# Nanobody mutations against a SiaC family protein

The target is a SiaC family regulatory phosphoprotein domain-containing protein from Persicobacter.

Target sequence: MRFVGRSIPEDARAFFTKVTDWLKEYLENPAPTTRVIFQLEYMNTSSSKCFVDMLKMLEVVHQDATDVTLVWYYDEEDEDMEDTGEDFKNMFEFPVELRGVDDLLQRPFDL

Starting nanobody, numbered sequentially along the chain: QVQLVESGGGLVQAGGSLRLSCTASGRTLSDYVMAWFRQAPGKEREFLATVSTSGDFMYYMDSVKGRFTISRDKGKNTVYLQMDSLKPEDTAVYYCTAVDLYRRSSKYWGQGTQVTVSS

This is the structural model for those sequences.
């Protein structure tokens, strides 16, 4: 599962309805491991809450239905997104890997 | 702190139904992802179902999908597990758990309620 782009719309409800619909289908037969990849330039408060809600549900199933890992890519010069990634690392029981890069939105990572 | 108390367990015949409740005290459950687990004698604890903070997204393990329904009471401190078409294999101690949306590693557990399904 991969999230790439500048940011999530300020009215996140429609976007996160699509995310939760995808999760319902995926979690019916999940892979043995689930990698969540973030490549975002910006994350507002509303989107942060929705992502945390989603990730907490994945935390519940971590090591039971699937083994979860989060990979957080951020612009190596962006201290705010690095700090946000550190906050996420401290919020979850599953592994969170932070990776500073200089080409954040030029290509997908971990293909 | 959140204290969770499960209730509604008991003895039921195969094919029967039970509704489990999990009630929180001290705080509301609005910022918690809620889940049900069970543990049969001699087995490891098994995840069953979870529900998002809003109550709009639910996920079920295949072993219970279509038979069990997790829900949460809007504006109250209660989450439910409706169990239909019960089988002897469903005999276990059932636990609810609350996962804090904003704190690491804070998974709160109830004491459990026994469910026994006779054949």
């Amino acid at each position: 599962m991969r999230f790439v782009g500048r940011s999530i719309p300020e009215d996140a409800r429609a976007f996160f309805t699509k995310v939760t619909d995808w999760l319902k289908e995926y979690l019916e037969n999940p892979a043995p491991t689930t990698r969540v990849i973030f490549q975002l330039e910006y994350m507002n408060t509303s989107s942060s809450k929705c992502f945390v809600d989603m990730l907490k549900m994945l935390e519940v199933v971590h090591q039971d239905a699937t083994d979860v890992t989060l990979v957080w890519y951020y612009d190596e010069e962006d201290e705010d997104m690095e700090d946000t990634g550190e906050d996420f690392k401290n919020m979850f029981e599953f592994p969170v890997e932070l990776r500073g890069v200089d080409d954040l939105l030029q290509r997908p990572f971990d293909l | 702190q959140v204290q969770l108390v499960e209730s509604g367990g008991g003895l039921v015949q195969a094919g029967g139904s039970l509704r489990l409740s999990c009630t929180a005290s001290g705080r509301t459950l609005s910022d918690y992802v809620m889940a049900w687990f069970r543990q049969a004698p001699g087995k490891e604890r098994e995840f069953l179902a979870t529900v998002s903070t809003s109550g709009d997204f639910m996920y079920y393990m295949d072993s219970v999908k279509g038979r069990f329904t997790i829900s949460r009471d809007k504006g109250k401190n209660t989450v439910y597990l409706q169990m239909d078409s019960l089988k002897p294999e469903d005999t276990a101690v059932y636990y609810c758990t609350a996962v804090d949306l904003y704190r690491r590693s804070s998974k709160y557990w109830g004491q459990g309620t026994q469910v026994t399904v006779s054949s």

All structures here are models, and every statement about binding is a prediction drawn from them rather than a measurement.

## Step 1: L101->P

Computed binding goes down with L101->P in the binder's CDR3. Leucine rests against target K49, V52, D53 and K56, whereas the proline variant cannot be placed reliably. Proline's shorter reach and constrained backbone may both be responsible. The starting design remains the template, the best design so far.

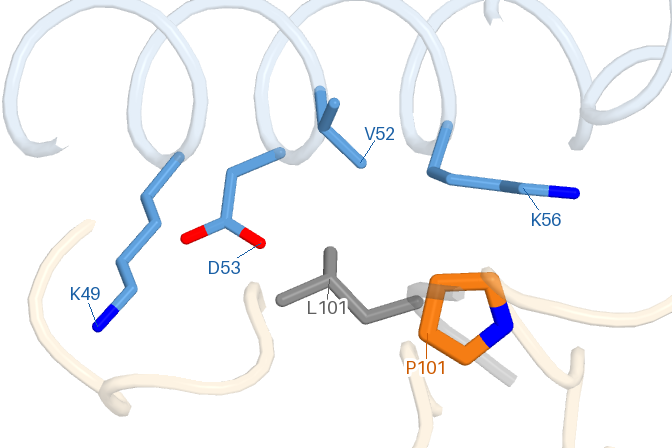
L101->P beside target K49, V52, D53 and K56, with the old side chain gray, the new one orange and target residues blue. Only one of the repeated predictions is pictured each time, with dashes for its possible hydrogen bonds; some don't hold up in repeat predictions, and the text doesn't count them.

## Step 2: F57->Y

F57->Y, in CDR2, makes computed binding go up. Phenylalanine lies against target T20, L23, K24 and M57; tyrosine keeps only T20. Binder T53 loses its hydrogen bonds to target D53, while binder F37 and R45 reach target D64, the arginine through a salt bridge. The gain may come from this resettling, since the local contacts do not explain it. Y57 enters the template.

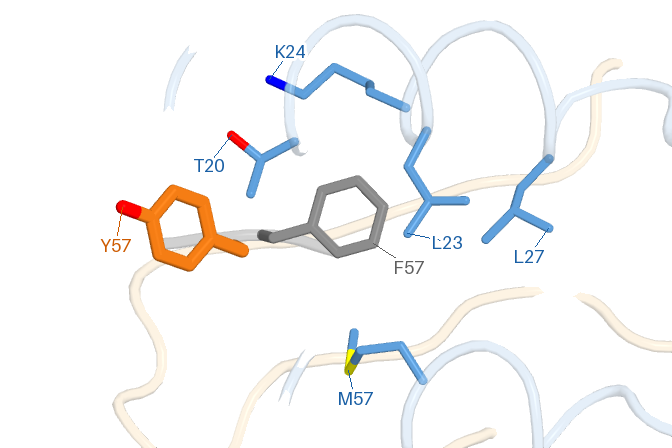
F57->Y with target T20, L23, K24, L27 and M57.

## Step 3: S52->N

With S52->N in CDR2, computed binding goes down. Both side chains touch target M57. Elsewhere, binder D31 gains a salt bridge to target K49, but binder D62 loses its backbone hydrogen bond with target E28. The larger amide may nudge the binder into a less favorable position. Serine stays.

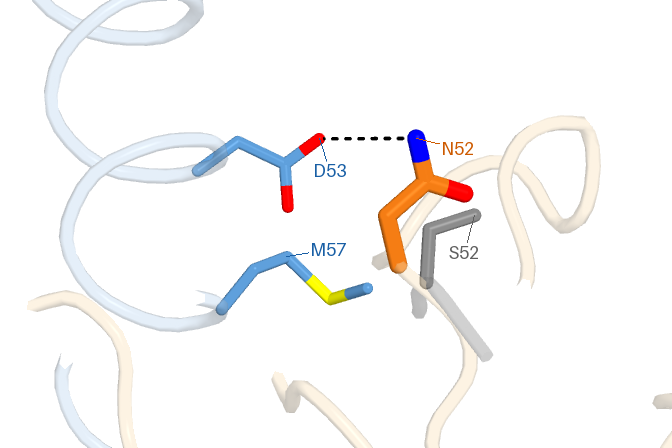
S52->N near target D53 and M57.

## Step 4: R104->A

The CDR3 mutation R104->A sends computed binding sharply down. Arginine lies along target N90, M91, F92 and E93, hydrogen-bonding to the F92 backbone and forming a salt bridge with E93. Alanine has neither the length nor the charge for this, which probably explains why no dependable complex emerges. R104 is retained.

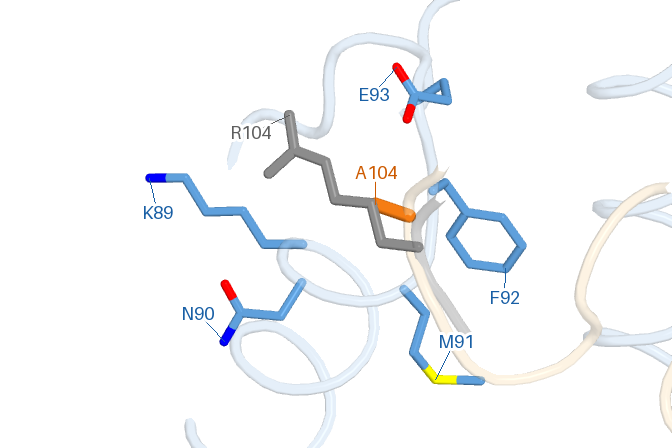
R104->A alongside target K89, N90, M91, F92 and E93.

## Step 5: S105->N

Computed binding goes down when CDR3 takes S105->N. Serine and asparagine both merely graze target E93. Elsewhere, some contacts form and others lapse, including that of binder V33 with target V60, but no clear cause stands out. The template is unchanged.

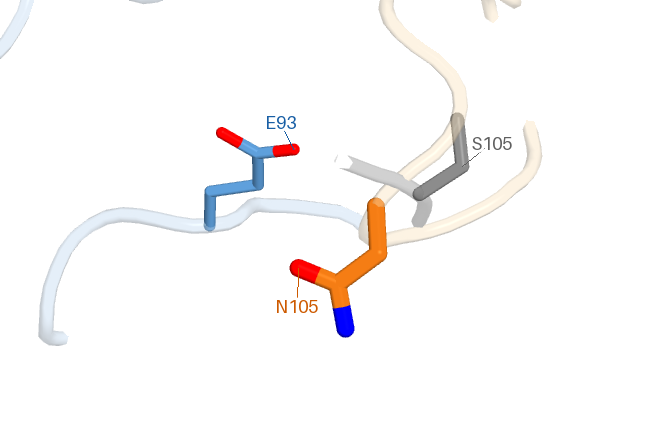
S105->N next to target E93.

## Step 6: V33->Q

V33->Q in CDR1 brings computed binding far down. Valine nestles against target K56, M57 and V60, and the glutamine variant finds no convincing placement. A longer, polar side chain is probably a poor match for this close, largely nonpolar contact. Valine is kept.

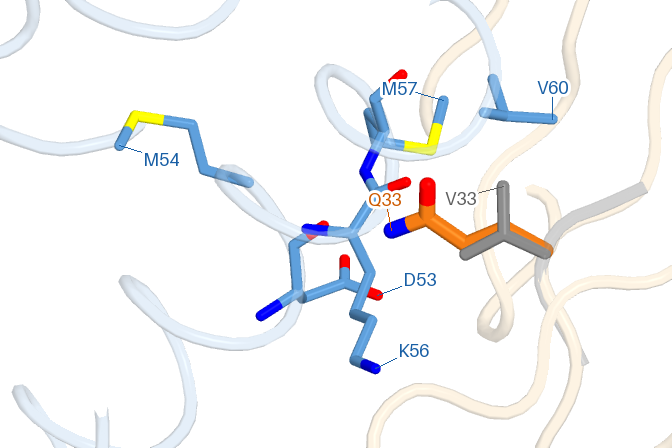
V33->Q, with the variant laid onto the earlier design's pose, near target D53, M54, K56, M57 and V60.

## Step 7: S105->K

After S105->K in CDR3, computed binding goes down steeply. Serine only brushes target E93, and although lysine could in principle pair with that acid, the modeled complex becomes uncertain. A nearby opposite charge is not enough to recommend a mutation. The template keeps S105.

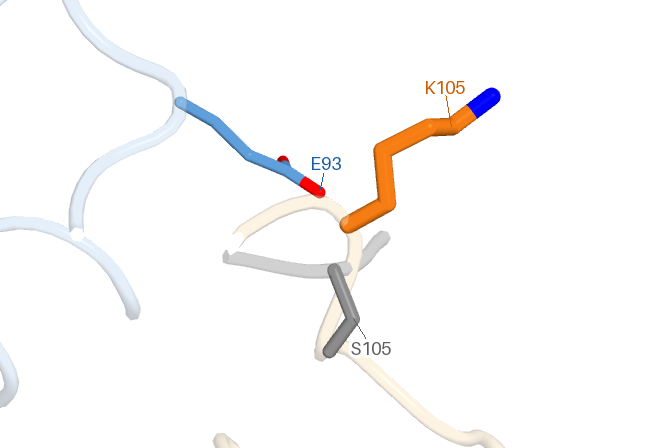
S105->K and target E93.

## Step 8: L101->Y

Computed binding goes up with L101->Y in CDR3. Tyrosine preserves leucine's contacts with target V52, D53 and K56 and adds a hydrogen bond to D53. Binder R104 also gains a backbone hydrogen bond with target N90, although binder V33 loses some packing. Taken with the proline result, this suggests that the site suits a large side chain, especially one with a polar tip. Y101 joins Y57 in the template.

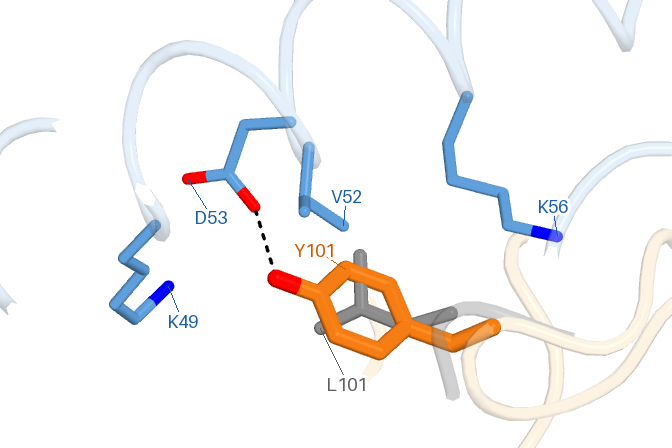
L101->Y against target K49, V52, D53 and K56.

## Step 9: V99->F

For V99->F in CDR3, computed binding goes down by a wide margin. Valine sits against target E59 and V60; with phenylalanine, the binder has no well-defined position. Both residues are hydrophobic, so the likely difficulty is the bulk of the ring. V99 remains.

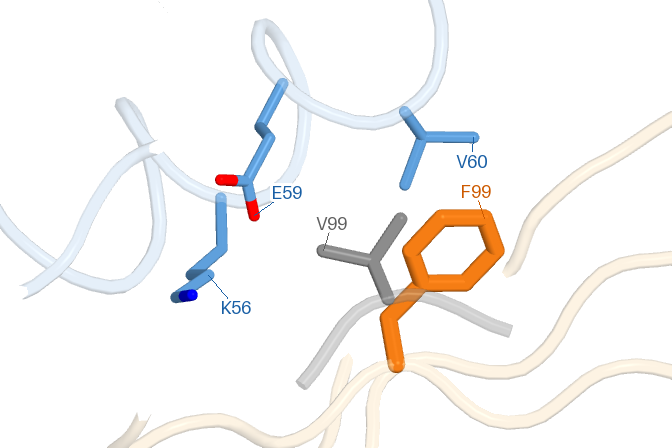
V99->F near target K56, E59 and V60.

## Step 10: K107->Y

K107->Y in CDR3 drives computed binding a long way down. Lysine donates a hydrogen bond to the backbone of target V60 and forms a salt bridge with target D64. The tyrosine variant yields no trustworthy complex, plausibly because a rigid, neutral ring cannot replace a flexible, charged side chain here. Lysine is retained.

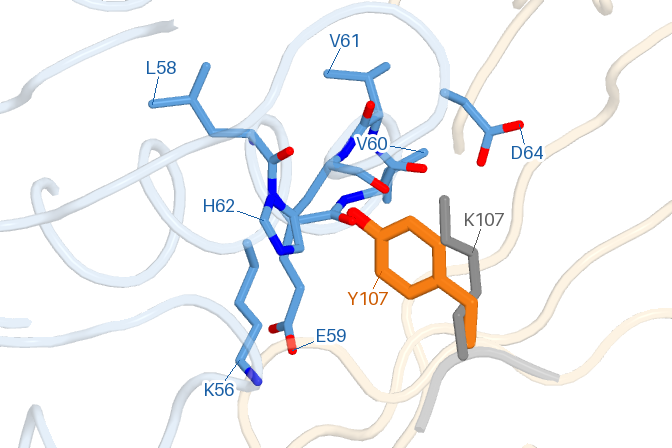
K107->Y, with the variant laid onto the earlier design's pose, beside target K56, E59, V60, H62 and D64.

## Step 11: Y59->D

With the CDR2 mutation Y59->D, computed binding goes up. Tyrosine contacts target K24 and M57 and hydrogen-bonds to the K24 backbone; aspartate instead touches target L27. Binder V33, A35 and F47 gain packing on target M57, V60 and L27 respectively, while binder F37 and F47 leave V60. Aspartate makes no salt bridge, so its benefit may lie in letting its neighbors settle differently. The template now carries F57->Y/Y59->D/L101->Y.

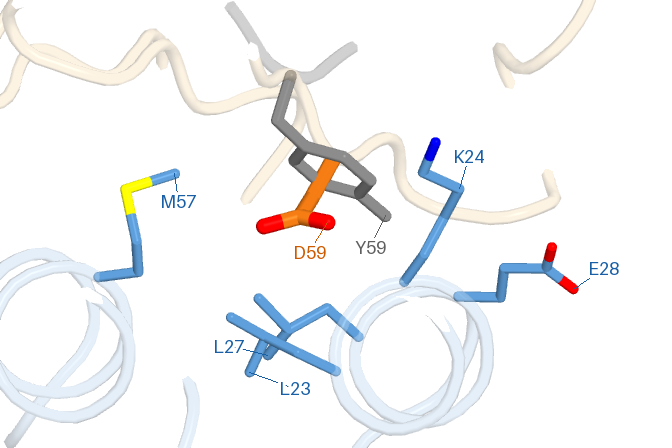
Y59->D with target L23, K24, L27, E28 and M57.

## Step 12: V51->D

Computed binding goes down heavily on introducing V51->D in CDR2. Valine scarcely reaches target M57, and aspartate has no lasting target contact. Yet binder V33 loses target M57 and V60, and binder F47 loses target L27. This position usually faces into the nanobody fold, so a charge here may disturb the support for the binding surface. Valine stays.

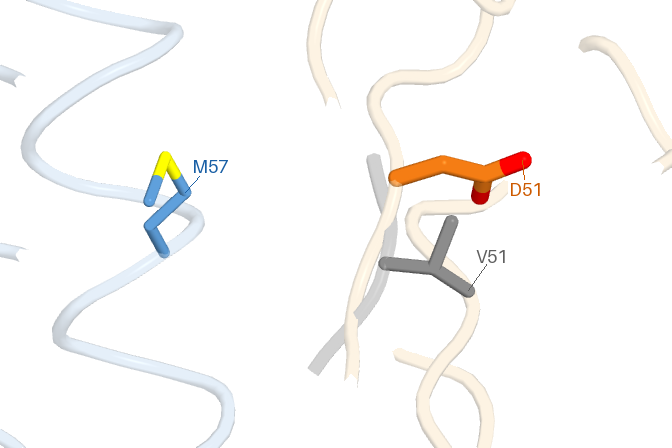
V51->D near target M57.

## Step 13: D59->K

D59->K in CDR2 takes computed binding far down. Lysine leaves aspartate's contact with target L27 to reach target T20 and M57, and forms a salt bridge with target D21. Meanwhile, binder V33 and A35 lose the packing that arrived with aspartate. The new charge pair apparently cannot offset the altered fit, and D59 is kept.

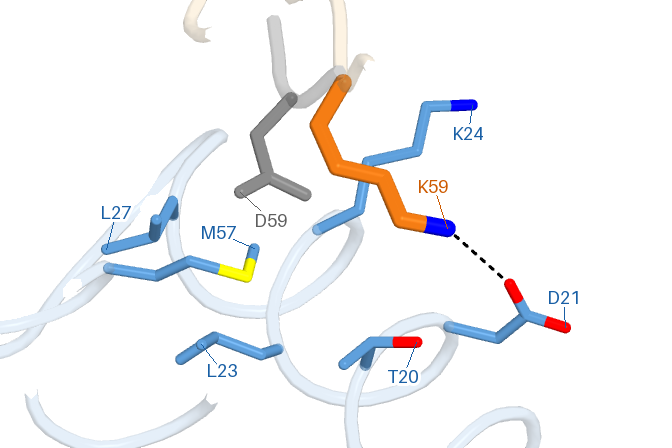
D59->K among target T20, D21, L23, K24, L27 and M57.

## Step 14: S105->G

When CDR3 carries S105->G, computed binding goes down markedly. Serine lightly touches target E59 and E93, whereas glycine makes a backbone hydrogen bond to E93. However, binder F47 and T50 lose packing, and binder D62 lies close to the like-charged target E28. With larger residues also faring worse, serine may help set the loop's shape. It stays in the template.

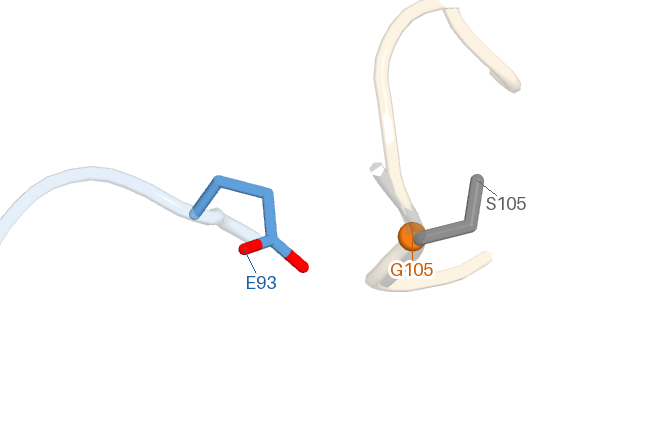
S105->G beside target E93.

## Step 15: D59->I

Computed binding goes down with D59->I in CDR2. Isoleucine trades target L27 for L23, K24 and M57, while binder V33 loses target M57 and binder F47 loses target L27. Tyrosine, lysine and isoleucine all reach M57 themselves and all fare worse than aspartate, suggesting that this spot is better left to neighboring residues. D59 remains.

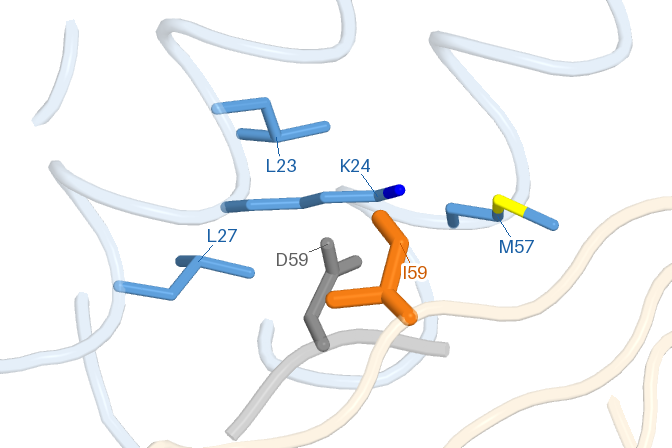
D59->I against target L23, K24, L27 and M57.

## Step 16: Y57->R

Following Y57->R in CDR2, computed binding goes down. In the current template, tyrosine lies across target T20, L23, K24 and M57 and hydrogen-bonds to the backbone of T20 and K24. Arginine only skims T20, and binder V33 and A35 lose packing too. The site appears to prefer a ring with a hydroxyl, and Y57 is retained.

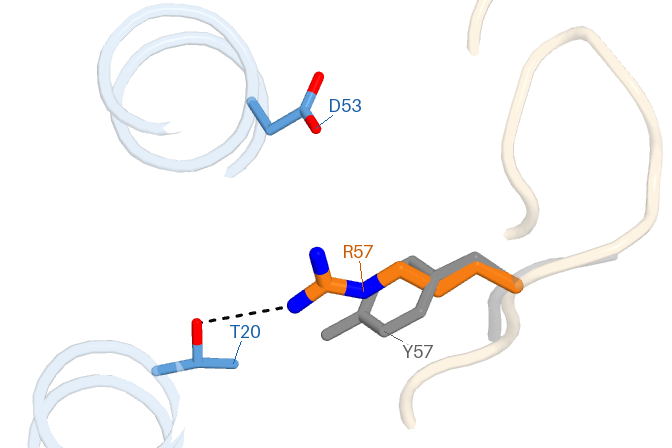
Y57->R, with the old binder laid onto the new pose, near target T20 and D53.

## Step 17: S105->R

S105->R in CDR3 pushes computed binding steeply down. Serine has only glancing contact with target E59 and E93, and the arginine variant, like the lysine one, cannot be positioned with confidence. Every replacement tried does worse, consistent with a structural role for serine, though its target contacts do not establish one. The template is unchanged.

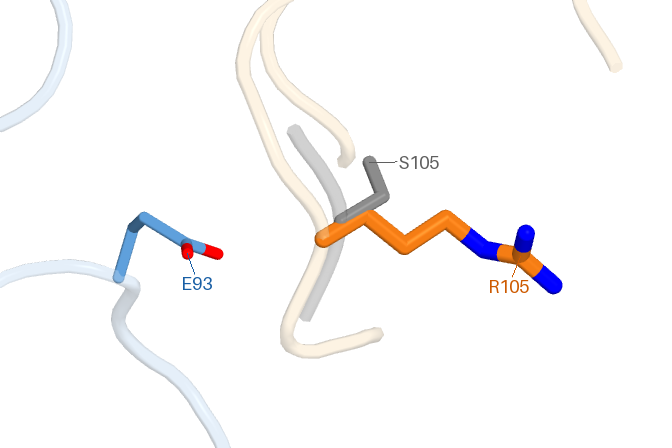
S105->R next to target E93.

## The resulting design

The best design carries F57->Y/Y59->D/L101->Y. Its computed binding is far above that of the starting nanobody, and its interface is modeled with confidence.

Final sequence: QVQLVESGGGLVQAGGSLRLSCTASGRTLSDYVMAWFRQAPGKEREFLATVSTSGDYMDYMDSVKGRFTISRDKGKNTVYLQMDSLKPEDTAVYYCTAVDYYRRSSKYWGQGTQVTVSS

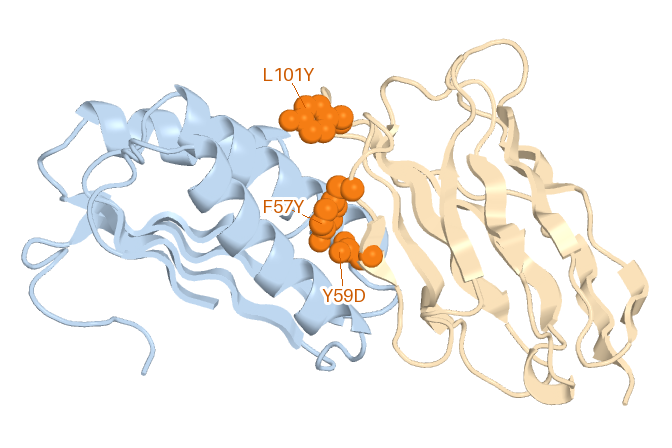
The whole final complex, with the target pale blue, the binder pale orange and the side chains that differ from the start as orange spheres.

## What this target wants from a binder

The predictions favor close nonpolar packing on target L27, M57, V60 and V61, supplied by binder V33, A35, F37, F47, T50 and V99. Compact valines suit binder positions 33 and 99. Tyrosine is preferred at binder 57, against the target helix bearing T20 and K24, and at binder 101, where it combines packing with a hydrogen bond to target D53. At binder 59, short aspartate does best among the residues tried.

Positive side chains meet the target's acids at specific sites: binder R104 pairs with target E93, binder K107 and R45 with target D64, and binder K65 with target E28. Of these, R104 and K107 are the ones tested, and replacing either carries a large predicted cost. The backbone of binder D100 and R103 also hydrogen-bonds to target K56.

The predictions further favor keeping binder V51, S52 and S105, despite their modest contacts. They argue against proline at binder 101, glutamine at 33, a bulky ring at 99, an acid at 51, and positive charge at 57, 59 or 105. A new hydrogen bond or salt bridge is best judged together with what happens to the surrounding packing.